Mutating a nanobody against a staphylococcal fructose transporter subunit

Target sequence, from the Staphylococcus PTS system fructose-specific transporter subunit IIABC: MRVTELLTKDTIAMDLMANDKNGVIDELVNQLDKAGKLSDVASFKEAIHNRESQSTTGIGEGIAIPHAKVAAVKSPAIAFGKSKAGVDYQSLDMQPAHLFFMIAAPRRWRPNTSRCFS

Starting nanobody: QVQLVEYGGGSVQAGGYLRLSCVASGSIDSILLAGWYRQAPGKERELVASIISFDITNYADSVKGRFTISRDNAKNTVYLQMNSLKPEDTAVYYCAALVLSGDVSLYWGQGTQVTVSS

The two are predicted to dock like this:
């Protein structure tokens, strides 16, 4: 229902050029920036790396979901990337990641607009 | 909270066809990715086909031209049309969905058996 509000054609990369984790993050962050979703690219990228350092977002089955919720995001957005060869993302199942969903959220965003208790 | 149920599995002779469906129910804000995986005895689970927004699809090389993935958003249902079936397609087929509902999680159906006899 709301996926087309978050994921638009200008945040889709069907052939990622990167061959490592940092490169994938760079490409996806650049997609979000080109789409006008970020007020501070460096701050958002740092937030992504900080989240990855806690535990990988390579959830297995070829999928990774790098994400951050920070003030540097103007509006909620998702960037999608596809790597045919796959990238070592340190995934939980020890397999390469091929499909990437980078999720950018502003600090106060709630998906359902419902009150949230953390 | 999200439940996926597969339908349409069964036995068929080589050269035949089957259509699988996967019905999603529960608390769903957005489905980012829907797809089909399969696992034959003694083998690792493999991605067969996936679909995201804008009719962007992905297929394993072994099924291209024979299988077609599609979705009906009004019914929260994803389909796999399997034509020109081969004995090598024999497996348990699992529906999977990457669902946004507060956070993002990958959900699995319980699987449906597809058996292709020569």
């Amino acid at each position: 229902m709301r996926v087309t509000e978050l994921l638009t054609k200008d945040t889709i990369a069907m052939d990622l050029m990167a061959n490592d984790k940092n490169g994938v993050i760079d490409e996806l962050v650049n997609q979000l920036d080109k789409a006008g979703k970020l007020s501070d690219v460096a701050s958002f990228k740092e937030a992504i790396h900080n989240r990855e350092s806690q535990s990988t977002t390579g959830i297995g089955e070829g999928i990774a979901i790098p994400h951050a919720k920070v003030a540097a995001v103007k509006s909620p957005a998702i960037a999608f990337g596809k790597s045919k060869a796959g990238v070592d993302y340190q995934s939980l199942d020890m397999q390469p990641a091929h499909l990437f969903f980078m999720i950018a959220a502003p600090r106060r965003w709630r998906p359902n607009t419902s009150r949230c208790f953390s | 909270q999200v439940q996926l149920v597969e339908y349409g599995g069964g036995s068929v002779q080589a050269g035949g066809y089957l259509r699988l469906s996967c019905v999603a129910s529960g608390s769903i804000d957005s489905i980012l990715l829907a797809g089909w995986y399969r696992q034959a005895p003694g083998k690792e689970r493999e991605l067969v086909a996936s679909i995201i927004s804008f009719d962007i699809t992905n297929y394993a090389d072994s099924v291209k031209g024979r299988f077609t993935i599609s979705r009906d958003n009004a019914k929260n249902t994803v389909y796999l049309q399997m034509n020109s079936l081969k004995p090598e397609d024999t497996a348990v087929y699992y529906c999977a969905a990457l669902v946004l509902s507060g956070d993002v999680s990958l959900y699995w159906g319980q699987g449906t058996q597809v058996t292709v006899s020569s």

The site centres on hydrophobic target residues: Ile78, Phe80, Leu99, Phe101 and Ile103 in strands, and Ile12, Ile63 and Ile65 in loops. The target also offers a helix bearing Val3 and Thr4, and charged side chains such as Glu61 and Lys82. All three binding loops of the nanobody (CDR1, CDR2 and CDR3) and part of its framework meet this surface. Numbering runs sequentially along each chain and follows no antibody scheme.

Every structure and outcome here is computed, and none is measured. Each variant is made from, and compared with, the best design so far, called the baseline.

Problem. What happens with Asp29Ile and Leu32Phe in CDR1, plus Asn58Asp in CDR2?

Solution. The combination is predicted to be severely damaging, so the baseline stays. There, Asp29 hydrogen-bonds to target Asn112, Leu32 rests against target Ile78 and Phe101, and Asn58 hydrogen-bonds to target Lys82. The variant cannot be placed reliably on the target, and it does not reveal which mutation is responsible.

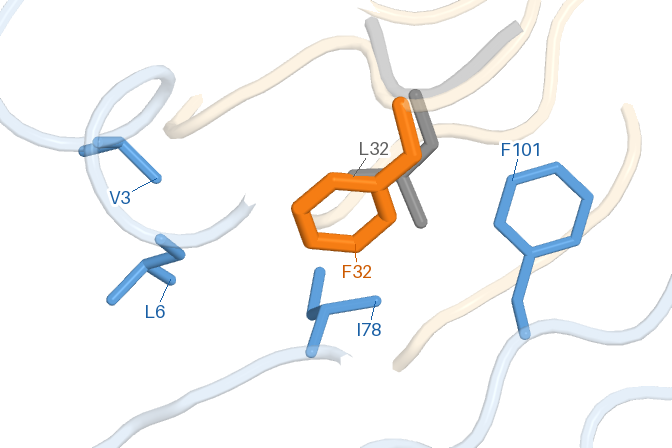
Leu32Phe, with the old side chain gray, the new one orange, and target Val3, Leu6, Ile78 and Phe101 blue. In every panel, a dashed line is a polar contact in that particular model; the text goes by what most predictions agree on, which may be fewer bonds.

Problem. How does Phe54Arg in CDR2 fare alongside Leu100Val in CDR3?

Solution. This pair is predicted to be very damaging. Phe54 lies against target Leu7, Thr8, Lys9 and Ile12, and Leu100 grazes target Leu6, but neither replacement holds a steady contact. The binder shifts, its Arg45 gaining a salt bridge to target Glu61 while its Tyr37 loses a hydrogen bond to that residue's backbone. Losing the ring's packing plausibly contributes.

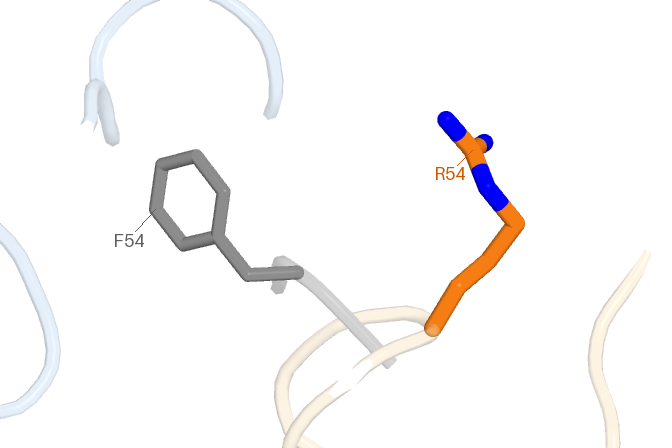
Phe54Arg, with the baseline binder laid onto the variant's pose.

Problem. What about Phe54His alone?

Solution. It too is predicted to be highly damaging. His54 finds no lasting partner, and binder Tyr37 again loses its hydrogen bond. In this version of CDR2, the smaller, more polar ring apparently cannot stand in for phenylalanine.

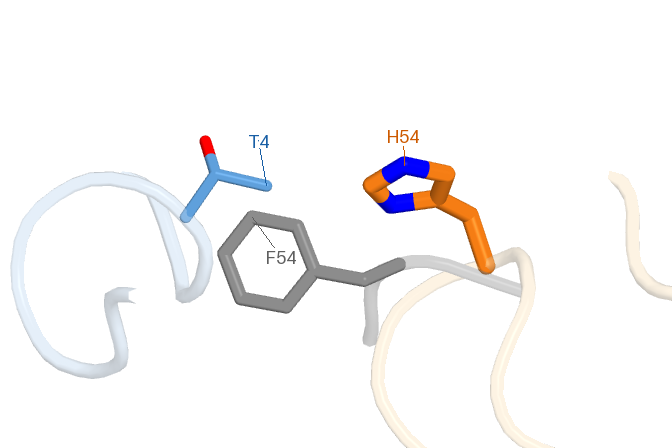
Phe54His near target Thr4, with the baseline binder laid onto the variant's pose.

Problem. What follows from Ser53Asp in CDR2 with Leu100Phe in CDR3?

Solution. Severe damage is predicted, with no dependable pose. Ser53 only brushes target Val3 and Thr4, as Leu100 does target Leu6, so lost contacts explain little. A new charge near a nonpolar patch or the added bulk could be at fault.

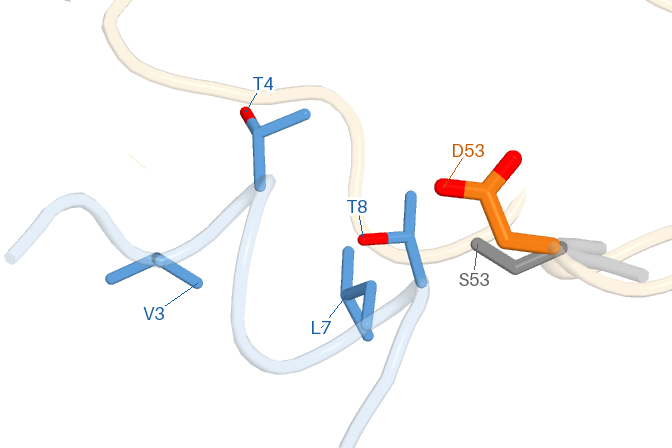
Ser53Asp beside target Val3, Thr4, Leu7 and Thr8.

Problem. How does the design respond to Ile52Arg in CDR2?

Solution. The mutation is predicted to be strongly damaging. Ile52 sits against target Phe80 and Phe101, and with arginine the binder's placement becomes uncertain. This aromatic patch probably suits a compact hydrocarbon better than a long, charged side chain that is costly to remove from water.

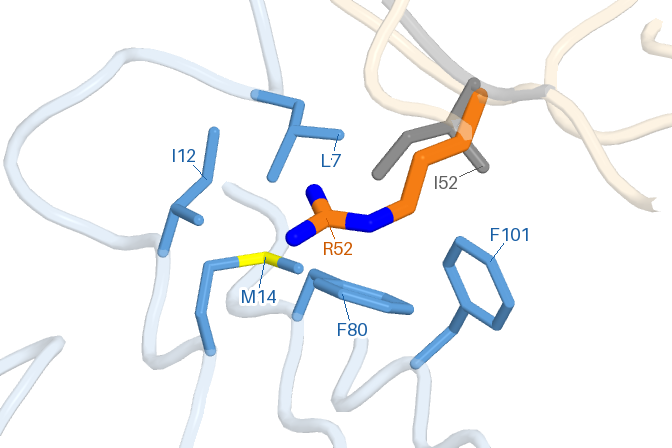
Ile52Arg, laid onto the baseline pose, among target Leu7, Ile12, Met14, Phe80 and Phe101.

Problem. What do Asp29Phe and Leu32Tyr do in CDR1?

Solution. Together they are predicted to be very damaging, and no reliable complex emerges. Phenylalanine cannot reproduce a side-chain hydrogen bond to target Asn112, while tyrosine brings bulk and a hydroxyl to where Leu32 meets target Ile78 and Phe101. Either could matter.

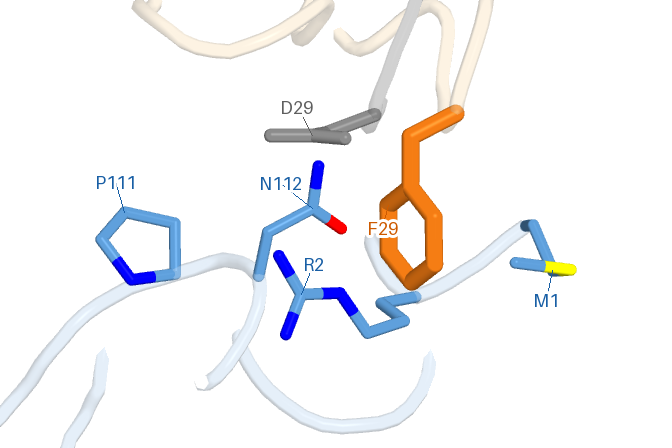
Asp29Phe, laid onto the baseline pose, near target Met1, Arg2, Pro111 and Asn112.

Problem. What if Ile31Phe and Leu32Ile in CDR1 accompany Leu100Arg in CDR3?

Solution. The trio is predicted to be severely damaging and leaves the pose unresolved. Ile31 and Leu100 only skim target Val3 and Leu6, respectively. Isoleucine keeps position 32 hydrophobic but branches closer to the backbone, which might spoil its fit on target Ile78 and Phe101. The new ring and charge are also suspects.

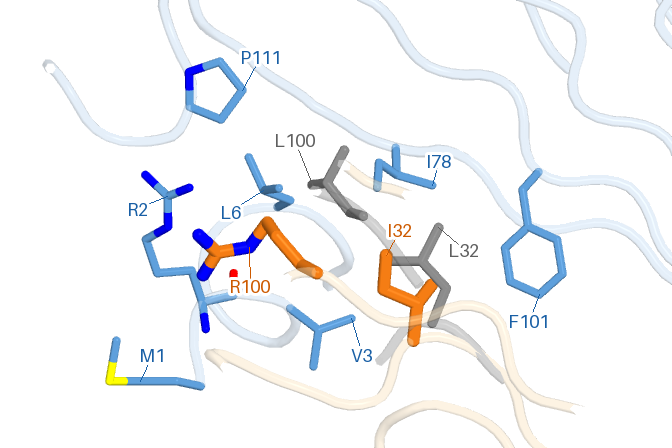
Leu32Ile and Leu100Arg, laid onto the baseline pose, with target residues including Val3, Leu6, Ile78 and Phe101.

Problem. What is the effect of Ser30Ala in CDR1?

Solution. It is predicted to be tolerated, about level with the baseline, and is not carried forward. Alanine still touches target Val3 but loses serine's hydrogen bond to its backbone, while binder Arg45 gains a salt bridge to target Glu61. The hydrogen bond may be worth little, or the bridge may offset it.

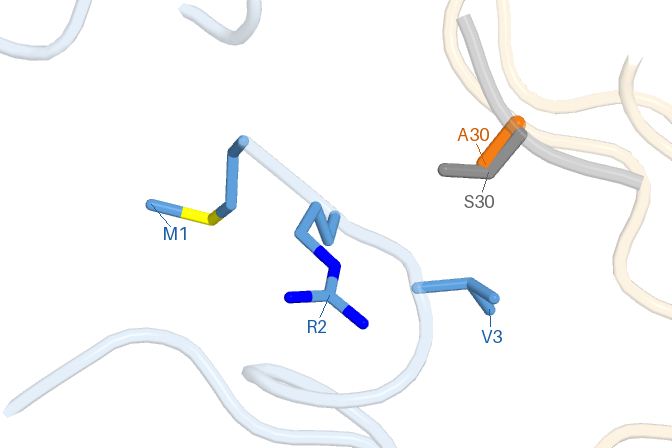
Ser30Ala beside target Met1, Arg2 and Val3.

Problem. How do Ile52Pro and Phe54Gly in CDR2 combine with Leu106Phe in CDR3?

Solution. Heavy damage is predicted, with no trustworthy placement. All three original side chains lie on the target: Ile52 on its Phe80 and Phe101, Phe54 on its loop from Leu7 to Ile12, and Leu106 on its Glu61 and Ile63. Besides changing that packing, proline and glycine may reshape CDR2.

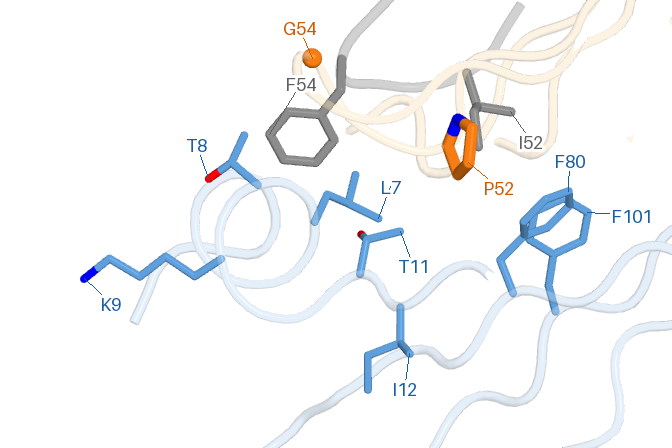
Ile52Pro and Phe54Gly with target residues including Leu7, Lys9, Ile12, Phe80 and Phe101.

Problem. What comes of Leu98Glu and Gly102Ile in CDR3?

Solution. The variant is predicted to be highly damaging and has no convincing pose. Leu98 covers target Ile65 and Phe101, whereas Gly102 has no regular partner. A carboxylate on that nonpolar surface is a likely cost, though losing glycine's flexibility could also matter.

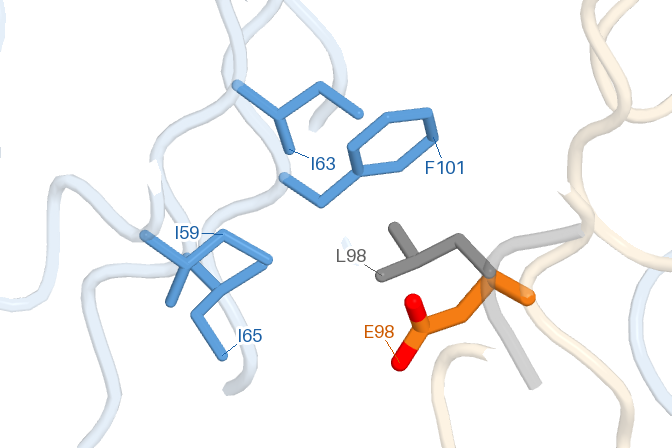
Leu98Glu, laid onto the baseline pose, with target Ile59, Ile63, Ile65 and Phe101.

Problem. What does Asn58Asp in CDR2 do by itself?

Solution. It is predicted to be advantageous and enters the baseline. The hydrogen bond to target Lys82 becomes a salt bridge, and Asp58 also nestles against that lysine and target Met14. Binder Asp61 gains a salt bridge to target Lys84, although binder Lys64 comes near the same positive charge. Binder Leu33 loses contact with target Ile63 and Leu99, and binder Leu47 picks up the latter. Better charge pairing probably explains the gain, which suggests that the earlier variant containing Asn58Asp suffers from its CDR1 mutations.

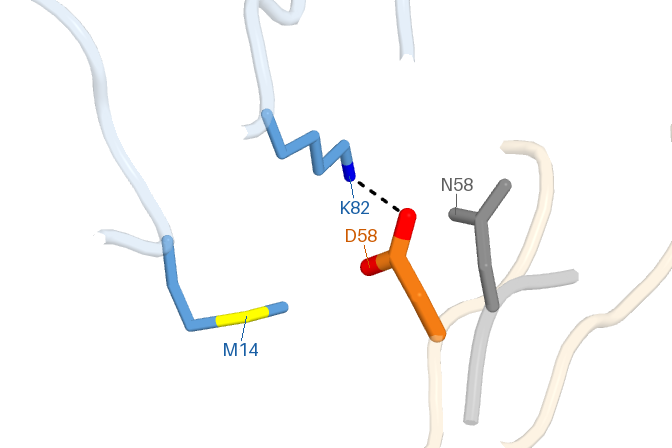
Asn58Asp with target Met14 and Lys82.

Problem. How do Leu33Phe in CDR1 and Ser53Pro in CDR2 fare?

Solution. The pair is predicted to be advantageous, and both mutations are kept. Where Leu33 reaches only target Phe101, the larger Phe33 also covers target Ile63 and Leu99, the latter no longer touched by binder Leu47. Pro53 settles onto target Val3 and Leu7, which serine merely grazes, and may stiffen its loop. Binder Val104 also gains contact with target Ile103. The credit cannot be divided between the two mutations.

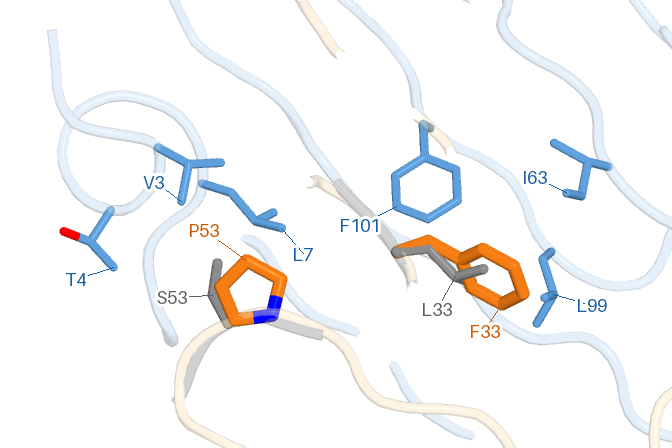
Leu33Phe and Ser53Pro with target Val3, Thr4, Leu7, Ile63, Leu99 and Phe101.

Problem. What happens with Leu106Asn in CDR3?

Solution. This mutation is predicted to be damaging. Leu106 leans on target Glu61 and Ile63, whereas Asn106 touches target Ile59 instead, and binder Ser30 loses its packing against target Val3. A polar amide seems a poorer cover for this loop than leucine.

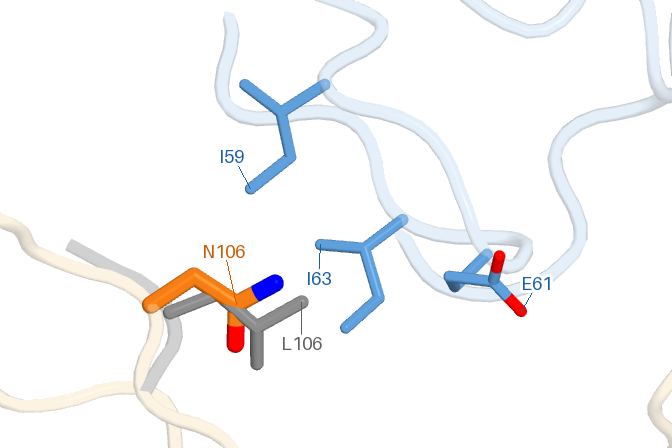
Leu106Asn with target Ile59, Glu61 and Ile63.

Problem. What about Leu100Ile with Asp103Arg, both in CDR3?

Solution. They are predicted to be very damaging, leaving the binder's position in doubt. Leu100 hardly reaches target Leu6 and Asp103 has no stable contact, so the contacts do not explain this result.

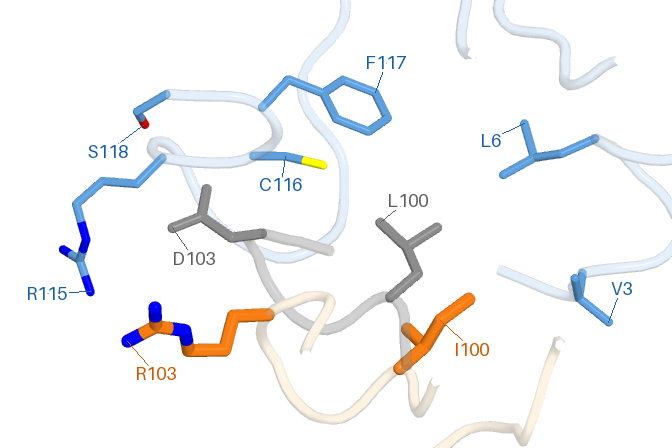
Leu100Ile and Asp103Arg, laid onto the baseline pose, with target Val3, Leu6 and Arg115 through Ser118.

Problem. How does Leu98Thr in CDR3 affect the design?

Solution. Severe damage is predicted. Thr98 keeps leucine's contact with target Phe101 but not with target Ile65. This single mutation suggests that position 98 needs a hydrophobic side chain long enough to span both.

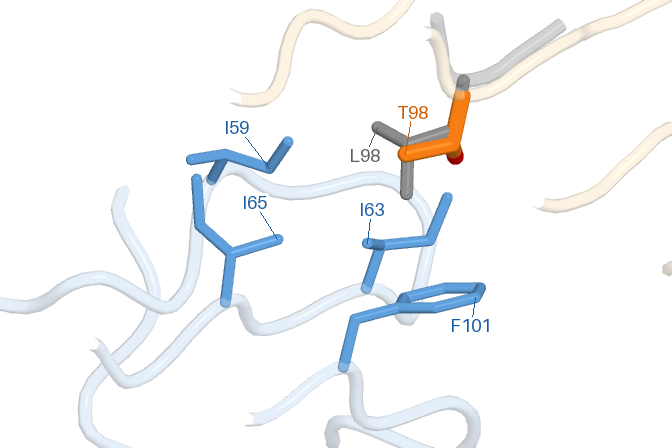
Leu98Thr with target Ile59, Ile63, Ile65 and Phe101.

Problem. What results from Ile52Asn in CDR2?

Solution. It is predicted to be strongly damaging. Baseline Ile52 fits against target Ile12, Phe80 and Phe101, while Asn52 just brushes Phe80. Binder Leu32 and Pro53 also lose packing, and new contacts from binder Asp29 and Leu47 do not compensate. As with arginine, a polar group seems ill suited to this patch.

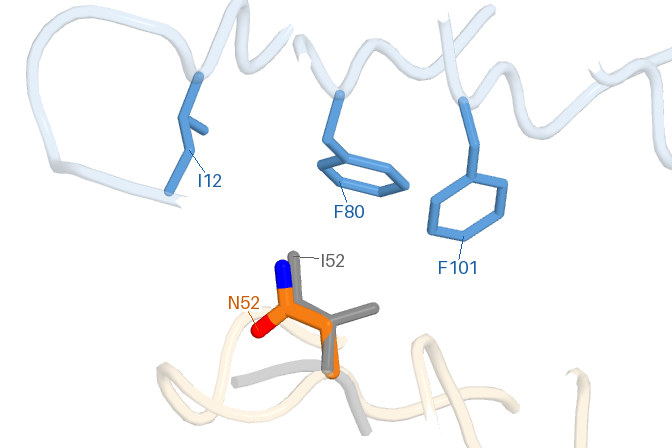
Ile52Asn with target Ile12, Phe80 and Phe101.

Problem. What if Pro53Arg in CDR2 joins Val104Leu and Leu106Val in CDR3?

Solution. The set is predicted to be highly damaging. Arg53 hydrogen-bonds to the backbone of target Thr4, Glu5 and Leu7 but gives up proline's contact with target Val3. Position 104 keeps target Ile65 and loses Ile103, and position 106 trades target Glu61 and Ile63 for Ile59. The added hydrogen bonds apparently fail to repay the combined changes in packing.

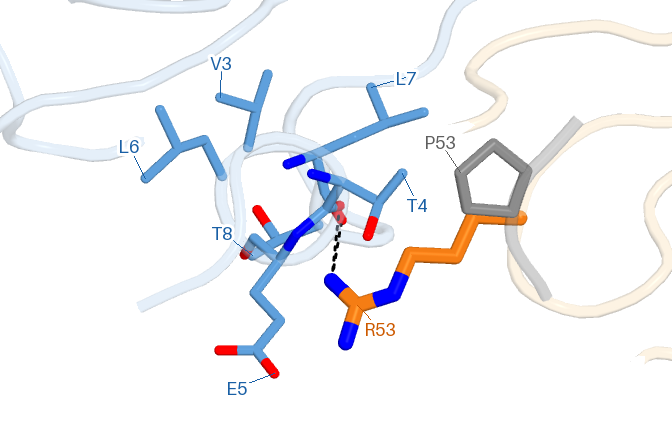
Pro53Arg with target Val3 through Thr8.

Problem. How do Ala34Thr in CDR1, Phe54His in CDR2 and Val104Thr in CDR3 fare together?

Solution. They are predicted to be advantageous, and all three are kept. His54 gives up phenylalanine's packing on target Leu7 and Ile12, but stays against target Thr4, Thr8 and Lys9 and hydrogen-bonds to the backbone of Thr4 and Leu7. Thr34, like alanine, has no steady contact. Thr104 retains target Ile65 and releases Ile103, which binder Leu100 now covers. Phe54His is predicted to be highly damaging in the starting design, so context appears to matter. Neighbouring Pro53 may orient the histidine, but no variant isolates that effect.

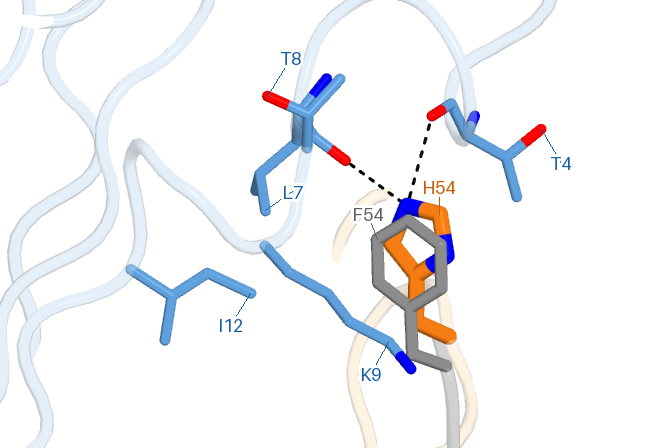
Phe54His with target Thr4, Leu7, Thr8, Lys9 and Ile12.

This last variant is the best overall, carrying Leu33Phe, Ala34Thr, Ser53Pro, Phe54His, Asn58Asp and Val104Thr. It is predicted to be far better than the start, and its interface is modelled with confidence.

Final nanobody: QVQLVEYGGGSVQAGGYLRLSCVASGSIDSILFTGWYRQAPGKERELVASIIPHDITDYADSVKGRFTISRDNAKNTVYLQMNSLKPEDTAVYYCAALVLSGDTSLYWGQGTQVTVSS

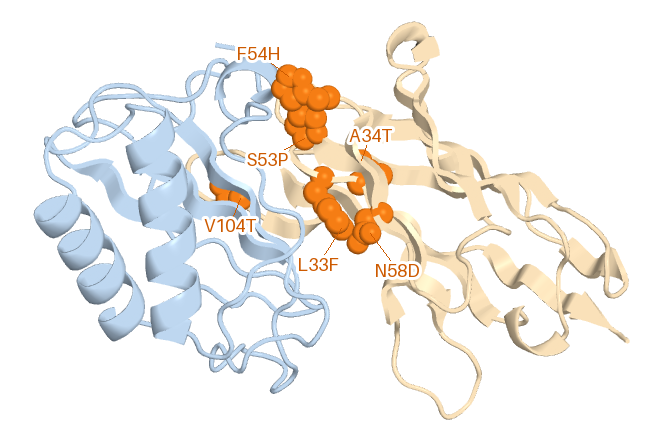
The whole final complex, with the target pale blue, the binder pale orange and the side chains that differ from the start as orange spheres.

The predictions favor a binder that covers target Phe101 and its neighbours with well-fitted hydrophobic side chains. Single mutations give the strongest support to binder Ile52 and Leu98, followed by Leu106 on target Glu61 and Ile63. Binder Leu32, Phe33 and Leu100 complete this surface, though they are changed only in combinations.

Around that core, the predictions favor aspartate at binder position 58, opposite target Lys82. The best design also pairs framework Arg45 with target Glu61 and framework Asp61 with target Lys84. Near the target's N-terminus it uses Pro53 and a ring at position 54, where phenylalanine supplies packing and histidine is favored only in the later background.

The changes to avoid are polar or charged residues at binder positions 52 and 98, and replacements at 106 that let go of target Ile63. Caution is also due at 32 and 100, since every combination altering either is predicted to be severely damaging.